# Reading a nanobody interface, substitution by substitution

The target, phosphoribosylpyrophosphate synthetase from Saprospiraceae (possibly one domain of it): MILDKYDTLMVAVDDLTAKGYTDTFKARKQVVEALYAKQEFDPEDLRIVKTYRFDGMTNPSDDVELFAIMANDGTMGTLVHSYGAEEDQNADMIKKIKFA

The starting binder, a nanobody: EVQLVESGGGQVETGGSLRLSCQASGSFSSINTMAWFRQRPGKEREFVATINLGKPRITYGSSVKGRFTISRDNAKSTVYLQMNSLKPEDTAVYYCYAFSGSYSSWGQGTQVTVSS

Predicted starting complex, target first:
């Protein structure tokens, strides 16, 4: 049986990595950085291919969104956004990235 | 603006080969990236391969690496996906996708069926 929904964030990241999403994206204030490709992108040069949400009923800090992203130079990767992590991802920048 | 038309799908036996084509019309020279995705029955759409049209950069999904080859023919405004050593799990609708800057386009898809 094959499932489209992942049980945990780490399982999701591992599976997406196996499917070609091998980079890690960080949304900064002015750019989105691909950490392994060492490239910076404007949000219009990126597309969200799919999103996944992980929330725990008893752990509000478990509200996490995972984005599978493709860049205009062919870079594929993931972006993890925790709504409780105030410094790691710029939420306004994430909102500028369009869906594929 | 760009329209994409896939072709080359069909039925083939396990171990066989197919070549998919994605022909772009309109402003082909303005496209930065073309990619192949597929959607297997009951599954989410998944990445297959991508090619940057400005730089020679190609990326494959791990399940197809070594078996599939993406290439391009700029004179025909066409990107190809050569699929070798096909397996039943490669059965899917294959979609071409292109984007540049603020716009993007999906093709309508072409069915690939790999029989045992």
């Amino acid at each position: 049986m094959i499932l489209d929904k992942y049980d945990t964030l780490m399982v999701a990241v591992d599976d997406l990595t196996a499917k070609g999403y091998t980079d890690t994206f960080k949304a900064r204030k002015q750019v989105v950085e691909a950490l392994y490709a060492k490239q910076e992108f404007d949000p219009e040069d990126l597309r969200i291919v799919k999103t996944y949400r992980f929330d725990g009923m008893t752990n509000p800090s478990d509200d996490v969104e995972l984005f599978a992203i493709m860049a205009n130079d062919g870079t594929m990767g993931t972006l993890v956004h925790s709504y409780g992590a105030e410094e790691d991802q710029n939420a306004d920048m994430i909102k500028k990235i369009k869906f594929a | 603006e760009v329209q994409l038309v896939e072709s080359g799908g069909g039925q083939v036996e396990t171990g066989g080969s197919l070549r998919l084509s994605c022909q772009a019309s309109g402003s082909f020279s303005s496209i930065n990236t073309m990619a192949w995705f597929r959607q297997r029955p009951g599954k989410e759409r998944e990445f297959v391969a991508t090619i940057n049209l400005g730089k020679p950069r190609i990326t494959y999904g791990s399940s197809v690496k070594g078996r599939f080859t993406i290439s391009r023919d700029n004179a025909k405004s066409t990107v190809y996906l050569q699929m070798n050593s096909l397996k039943p799990e490669d059965t899917a609708v294959y979609y071409c996708y292109a984007f540049s800057g603020s716009y993007s386009s999906w093709g309508q898809g072409t069915q690939v069926t790999v029989s045992s």

The site centres on target strand residues Arg47, Val49 and Met70 and the loop at Asn72 and Asp73. The nanobody meets it with its three CDR loops and its framework. Numbering is sequential along each chain, and residues are the binder's unless marked as the target's. Every structure and binding outcome here is computed, not measured.

## 1. p.Thr33Val + p.Tyr103Phe

Q: CDR1 Thr33 hydrogen-bonds to the backbone of target Asn72, and the backbone of CDR3 Tyr103 to target Arg47. Is this variant predicted to bind more or less avidly than the start?

A: About equally avidly, so the start remains the current lead. Val33 packs against target Asn72 and Asp73, Phe103 only grazes target Arg47, and Arg57 loses its salt bridge to target Asp73. The lost polar contacts seem dispensable.

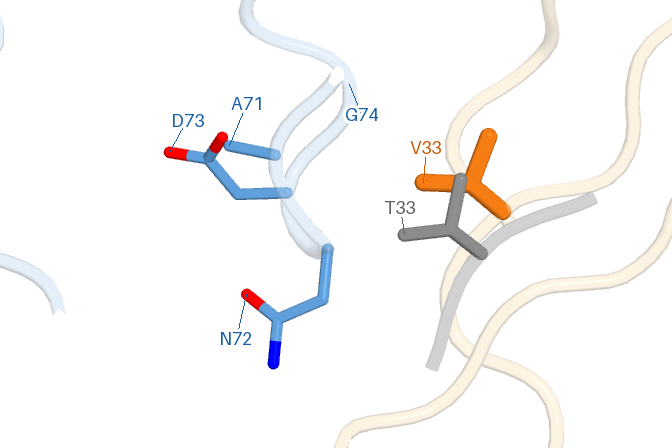
p.Thr33Val beside target Asn72 and Asp73, with the old side chain gray, the new orange and target residues blue. Each close-up shows one of several predicted models, with close polar atoms joined by dashes; the text goes by what most predictions agree on, which may be fewer bonds.

## 2. p.Tyr97Arg + p.Tyr103Val

Q: In CDR3, Tyr97 rests on target Met70 and Ala100, while Tyr103 bonds to target Arg47. What binding outcome do you expect?

A: Likely impaired, with no reliable pose. A charge may suit that nonpolar patch poorly, though either substitution could be responsible.

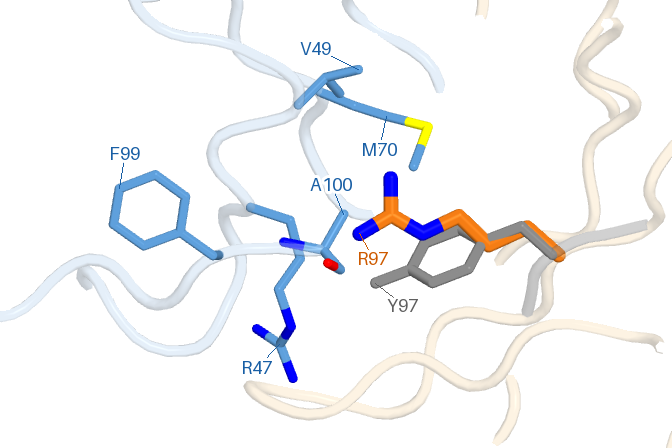
p.Tyr97Arg on the earlier pose, near target Met70 and Ala100.

## 3. p.Gly101Asp + p.Ser104Arg

Q: In CDR3, Gly101's backbone bonds to target Arg47, which Ser104 brushes. How does predicted affinity change?

A: It falls, and the placement is uncertain. Both may meet like charges: Asp101 near target Glu44 and Asp45, Arg104 near target Arg47.

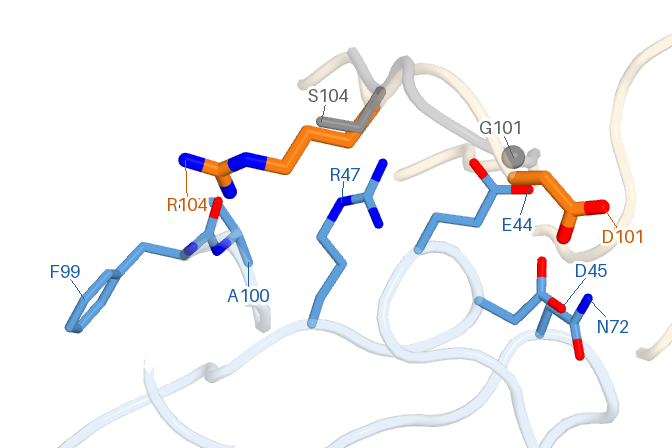
p.Gly101Asp + p.Ser104Arg on the earlier pose, near target Glu44, Asp45 and Arg47.

## 4. p.Phe99Tyr + p.Gly101Asp

Q: CDR3 Phe99 lies against target Arg47, Met70, Ala71 and Asn72, and Gly101 bonds to that arginine. Is predicted binding enhanced?

A: No, diminished, without a dependable pose. Aspartate is again suspect, but burying tyrosine's hydroxyl could also be costly.

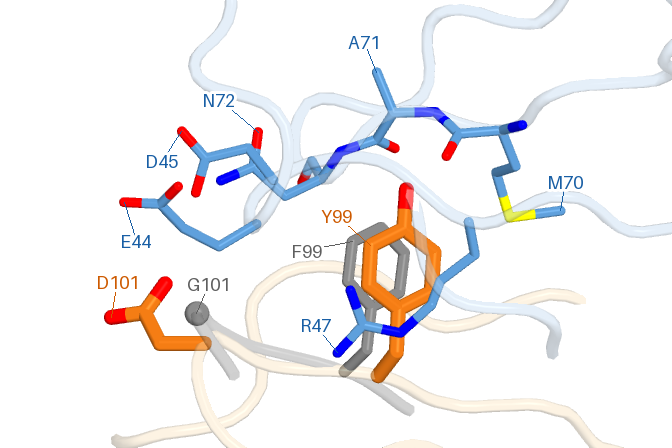
p.Phe99Tyr + p.Gly101Asp near target Asp45, Arg47 and Met70.

## 5. p.Thr33Asn + p.Phe99Ile

Q: Thr33 and Phe99 both touch target Asn72. Should this variant bind more or less avidly?

A: Less avidly, by prediction, and no clear pose emerges. Branched isoleucine may fit poorly where the ring sat, but Asn33 could share the blame.

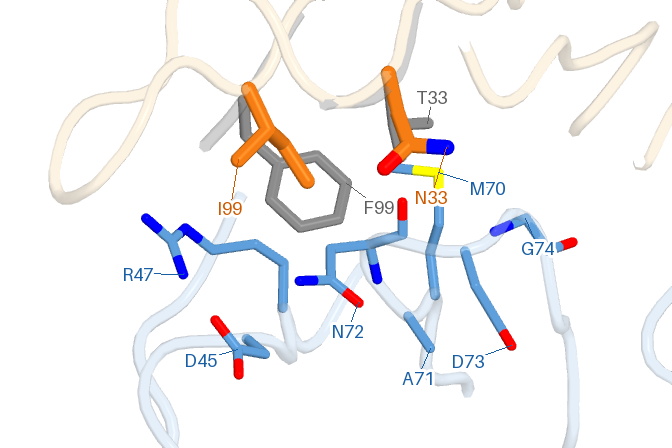
p.Thr33Asn + p.Phe99Ile on the earlier pose, near target Met70 and Asn72.

## 6. p.Gly54Lys + p.Gly101Arg

Q: CDR2 Gly54 makes no lasting contact, and Gly101 reaches target Arg47 through its backbone. What is the expected binding outcome?

A: Likely improved, and this pair becomes the current lead. Arg101 forms salt bridges with target Asp42 and Asp45, while Ser100 supplies a backbone bond to target Arg47. Matching the acidic patch plausibly helps, although Lys54, still out of contact, may contribute.

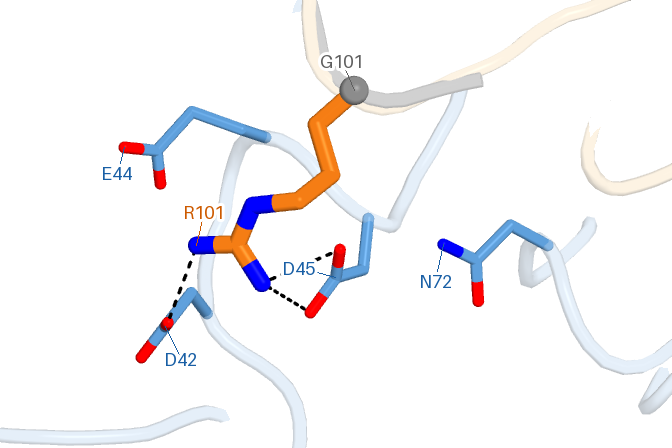
p.Gly101Arg beside target Asp42, Glu44 and Asp45.

## 7. p.Arg57Lys + p.Phe99Gly

Q: CDR2 Arg57 pairs with target Asp73 and bonds to target Thr75; Phe99 sits between target Arg47 and Met70. What happens to predicted affinity?

A: It falls sharply, leaving no trustworthy pose. Lysine keeps the charge, so the cavity left by glycine is the likelier cause.

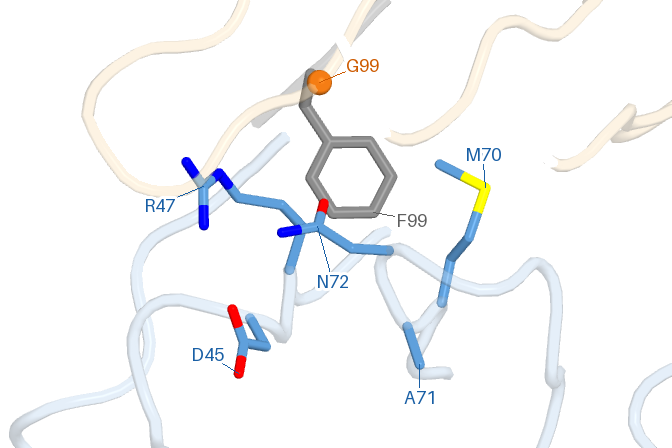
p.Phe99Gly near target Arg47, Met70 and Asn72.

## 8. p.Phe99Ser

Q: Only the ring lying against target Arg47 and Met70 changes. Is modelled binding enhanced?

A: No, greatly diminished, and the pose is unresolved. This isolates position 99: a small polar side chain apparently cannot replace its nonpolar packing.

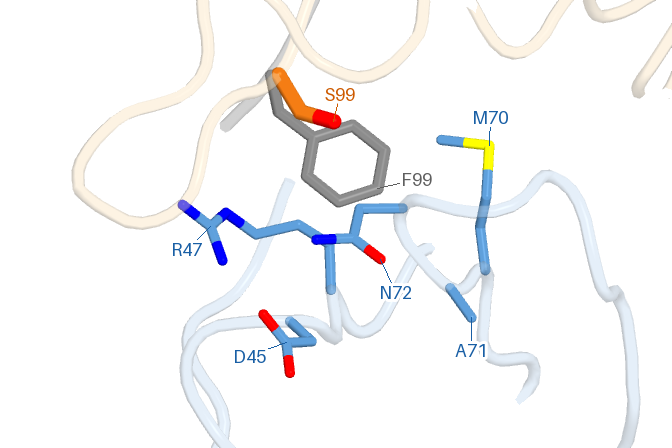
p.Phe99Ser on the earlier pose, near target Arg47 and Met70.

## 9. p.Asn32Arg + p.Ser104Leu

Q: CDR1 Asn32 leans on target Asn72, and Ser104 skims target Arg47. Is the prediction for more or less avid binding?

A: Much less avid, with no settled placement. Both replacements are larger and might crowd the interface, but the contacts cannot tell us.

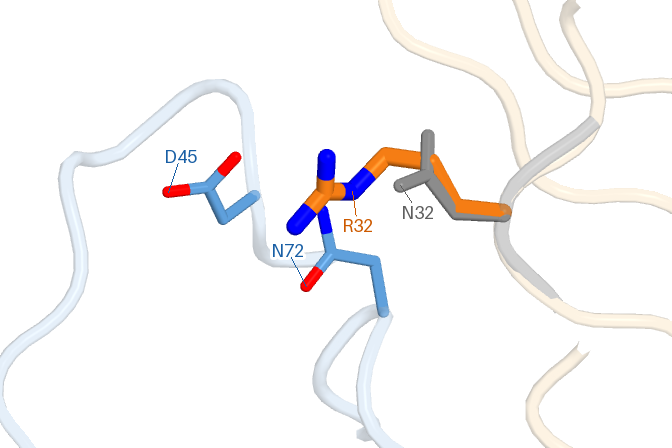
p.Asn32Arg on the earlier pose, near target Asp45 and Asn72.

## 10. p.Tyr97His + p.Ser104Pro

Q: Tyr97 covers target Met70 and Ala100, and Ser104 lies at the edge of target Arg47. What do you expect of binding?

A: Likely severely impaired, with no reliable pose. Histidine offers a smaller, more polar ring, and proline may distort CDR3.

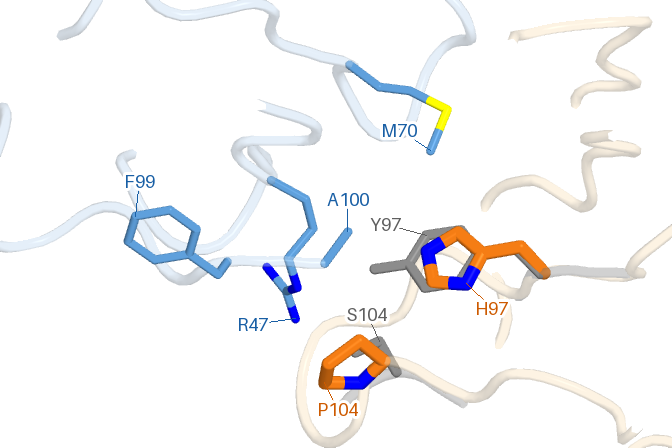
p.Tyr97His + p.Ser104Pro on the earlier pose, near target Arg47, Met70 and Ala100.

## 11. p.Tyr97Ile + p.Tyr103Glu

Q: These tyrosines began against target Met70 and Ala100, and target Arg47, respectively. Which way does predicted affinity move?

A: Steeply down, and the placement is doubtful. Nonpolar character alone may not suffice at 97, though the new charge at 103 confounds that reading.

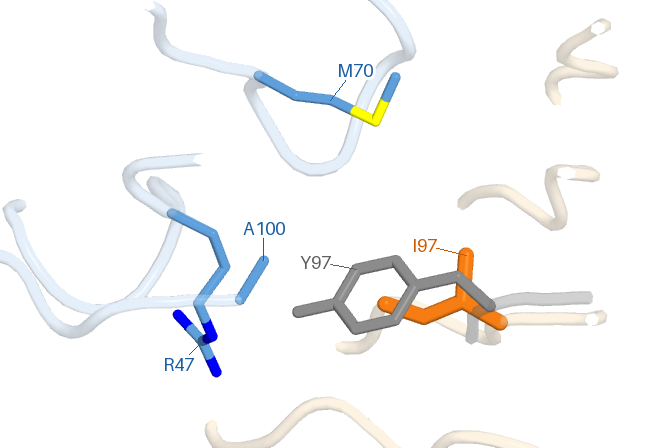
p.Tyr97Ile near target Arg47, Met70 and Ala100.

## 12. p.Tyr97Trp + p.Arg101Lys

Q: Tyr97 contacts target Met70, and Arg101 pairs with target Asp42 and Asp45. Is predicted binding enhanced?

A: No, strongly diminished, with no convincing pose. Both substitutions keep their chemical class, so shape may matter; tryptophan could be too bulky.

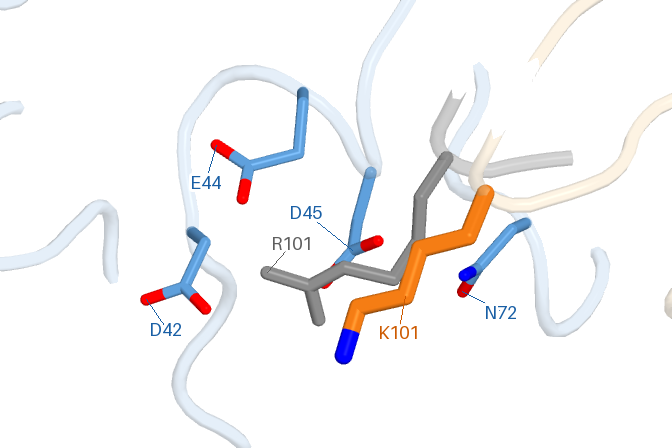
p.Arg101Lys near target Asp42, Glu44 and Asp45.

## 13. p.Thr50Tyr + p.Arg101Lys

Q: CDR2 Thr50 touches target Gly74, and Arg101 engages the two target aspartates. Will this variant bind more or less avidly?

A: Less avidly, in the model. Yet Lys101 keeps both salt bridges and Tyr50 adds a backbone bond to target Gly74, so the contacts do not explain the drop. The surviving pose does point toward Trp97 as the previous variant's larger problem.

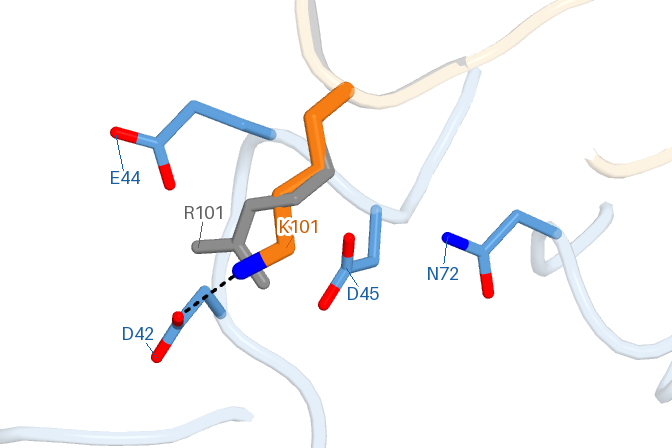
p.Arg101Lys alongside target Asp42 and Asp45.

## 14. p.Arg57Lys + p.Arg101Ser

Q: Arg57 pairs with target Asp73, and Arg101 with target Asp42 and Asp45. What binding outcome is expected?

A: Likely comparable, and the current lead stays. Lys57 preserves arginine's contacts, Ser101 hydrogen-bonds to target Asp45, and Thr33 and Asn52 gain backbone bonds to target Gly74 and Asp73. Position 101 may therefore need only a hydrogen-bond donor, unless those gains mask a loss.

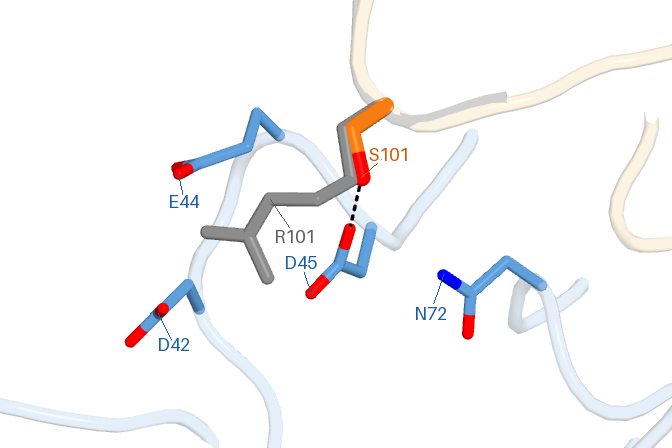
p.Arg101Ser near target Asp42, Glu44 and Asp45.

## 15. p.Tyr97Ser

Q: The ring over target Met70 and Ala100 is the only change. How does predicted affinity respond?

A: It falls heavily, and no firm pose remains. Tyr97 itself matters, probably because its broad face covers this nonpolar patch.

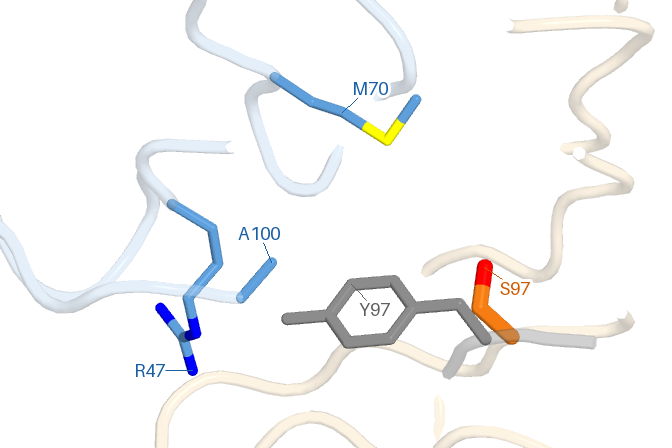
p.Tyr97Ser near target Met70 and Ala100.

## 16. p.Thr33Val + p.Pro56Gly

Q: Thr33 bonds to the backbone of target Asn72, while CDR2 Pro56 has no stable contact. Is computed binding enhanced?

A: Yes, enhanced, and both substitutions join the current lead. Val33 still packs on target Asn72 without the hydrogen bond, and Thr50 leaves target Gly74. These contacts do not explain the gain. Glycine might relax CDR2, but neither substitution is tested alone.

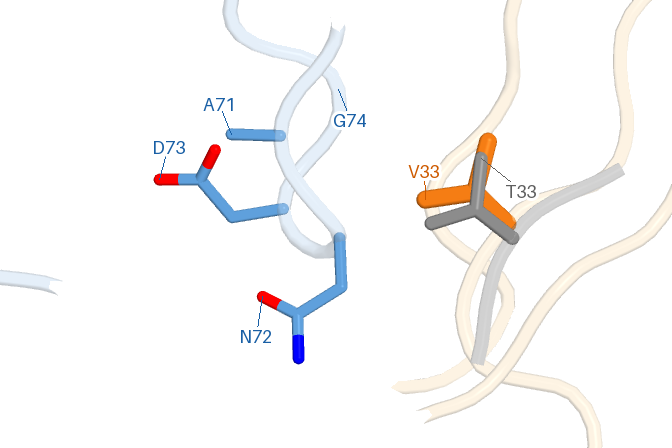
p.Thr33Val beside target Asn72, Asp73 and Gly74.

## 17. p.Phe99Met

Q: Phe99 packs against target Arg47, Met70, Ala71 and Asn72. Is this variant predicted to bind more or less avidly?

A: Far more avidly, making it the current lead. Met99 keeps those partners and reaches target Leu46, while Thr50 settles against target Met70. A long, flexible, unbranched side chain probably fits this hollow better than a rigid ring.

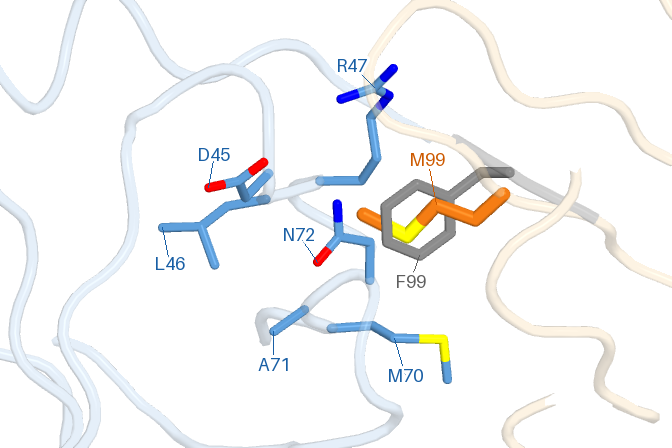
p.Phe99Met among target Leu46, Arg47, Met70, Ala71 and Asn72.

## 18. p.Ala35Thr + p.Arg57Ala

Q: CDR1 Ala35 just reaches target Met70, and Arg57 now only grazes target Thr75. What do you expect of binding?

A: Likely impaired. Thr35 packs on target Met70, but Thr50 loses that contact and Ala57 has no steady partner. Ser104 gains a bond to target Arg47, while Ser100 loses its own and Ser62 loses one to target Ala18. Added bulk at 35 may shift the fit, though Ala57 could also matter.

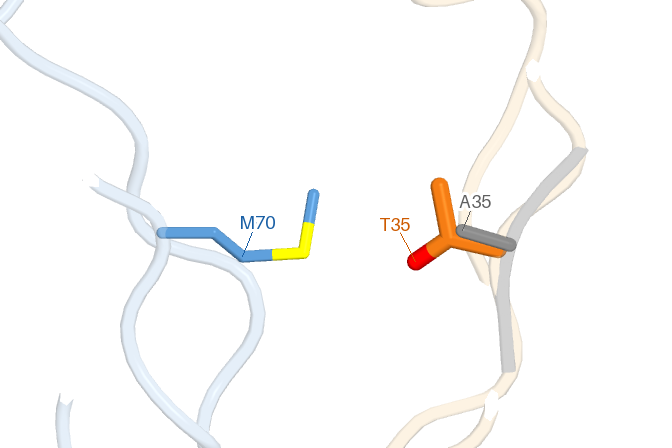
p.Ala35Thr beside target Met70.

## 19. p.Asn32His + p.Ser100Trp

Q: Asn32 rests on target Asn72, and the backbone of CDR3 Ser100 bonds to target Arg47. How does predicted affinity change?

A: It falls sharply. His32 keeps its contact, but Trp100 loses the bond and merely brushes target Asn72. Ser102 and Ser104 now bond to target Arg47, and Arg101 stops packing on target Asp42, suggesting that tryptophan rearranges CDR3 unfavorably.

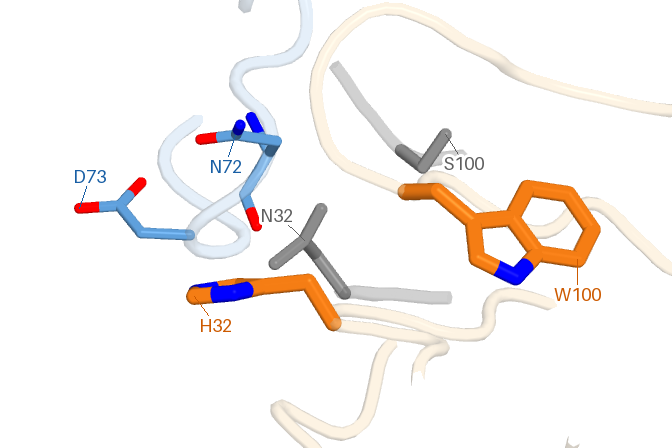
p.Asn32His + p.Ser100Trp near target Asn72 and Asp73.

## What this target wants

The best design is variant 17, carrying p.Thr33Val + p.Gly54Lys + p.Pro56Gly + p.Phe99Met + p.Gly101Arg. Its interface is confidently modelled, and its predicted binding is far better than the start's.

Its sequence: EVQLVESGGGQVETGGSLRLSCQASGSFSSINVMAWFRQRPGKEREFVATINLKKGRITYGSSVKGRFTISRDNAKSTVYLQMNSLKPEDTAVYYCYAMSRSYSSWGQGTQVTVSS

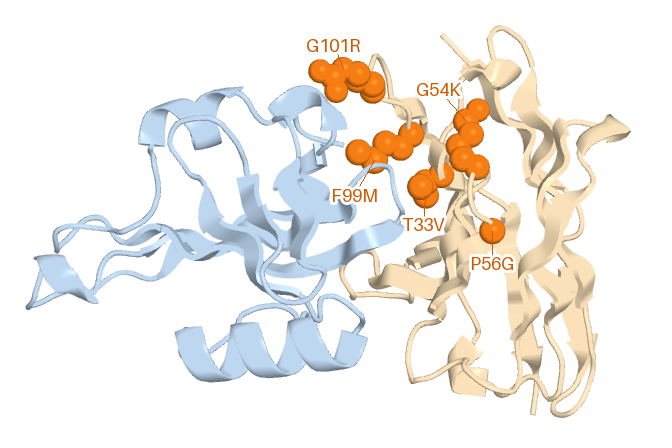
The final complex, with the target pale blue, the binder pale orange and side chains differing from the start as orange spheres.

The predictions favor nonpolar packing around target Met70, above all methionine at 99 and tyrosine at 97. Phe37, Phe47 and Thr50 surround the same target residue, and Trp106 rests on target Ala100, though the framework positions are untested.

At the rim, they favor arginine at 101 facing target Asp42, Glu44 and Asp45, with serine a possible alternative. Ser100 holds target Arg47 through its backbone, while Asn32, Val33 and Asn52 line the target's Asn72 loop. Lys54 and Gly56 come with improved variants but have no demonstrated role.

Avoid shrinking 97 or 99 to serine, the clearest predicted losses. On the weaker evidence of paired substitutions, also avoid other replacements for Tyr97, aspartate at 101, and added bulk at 32, 35, 50, 100 or 104.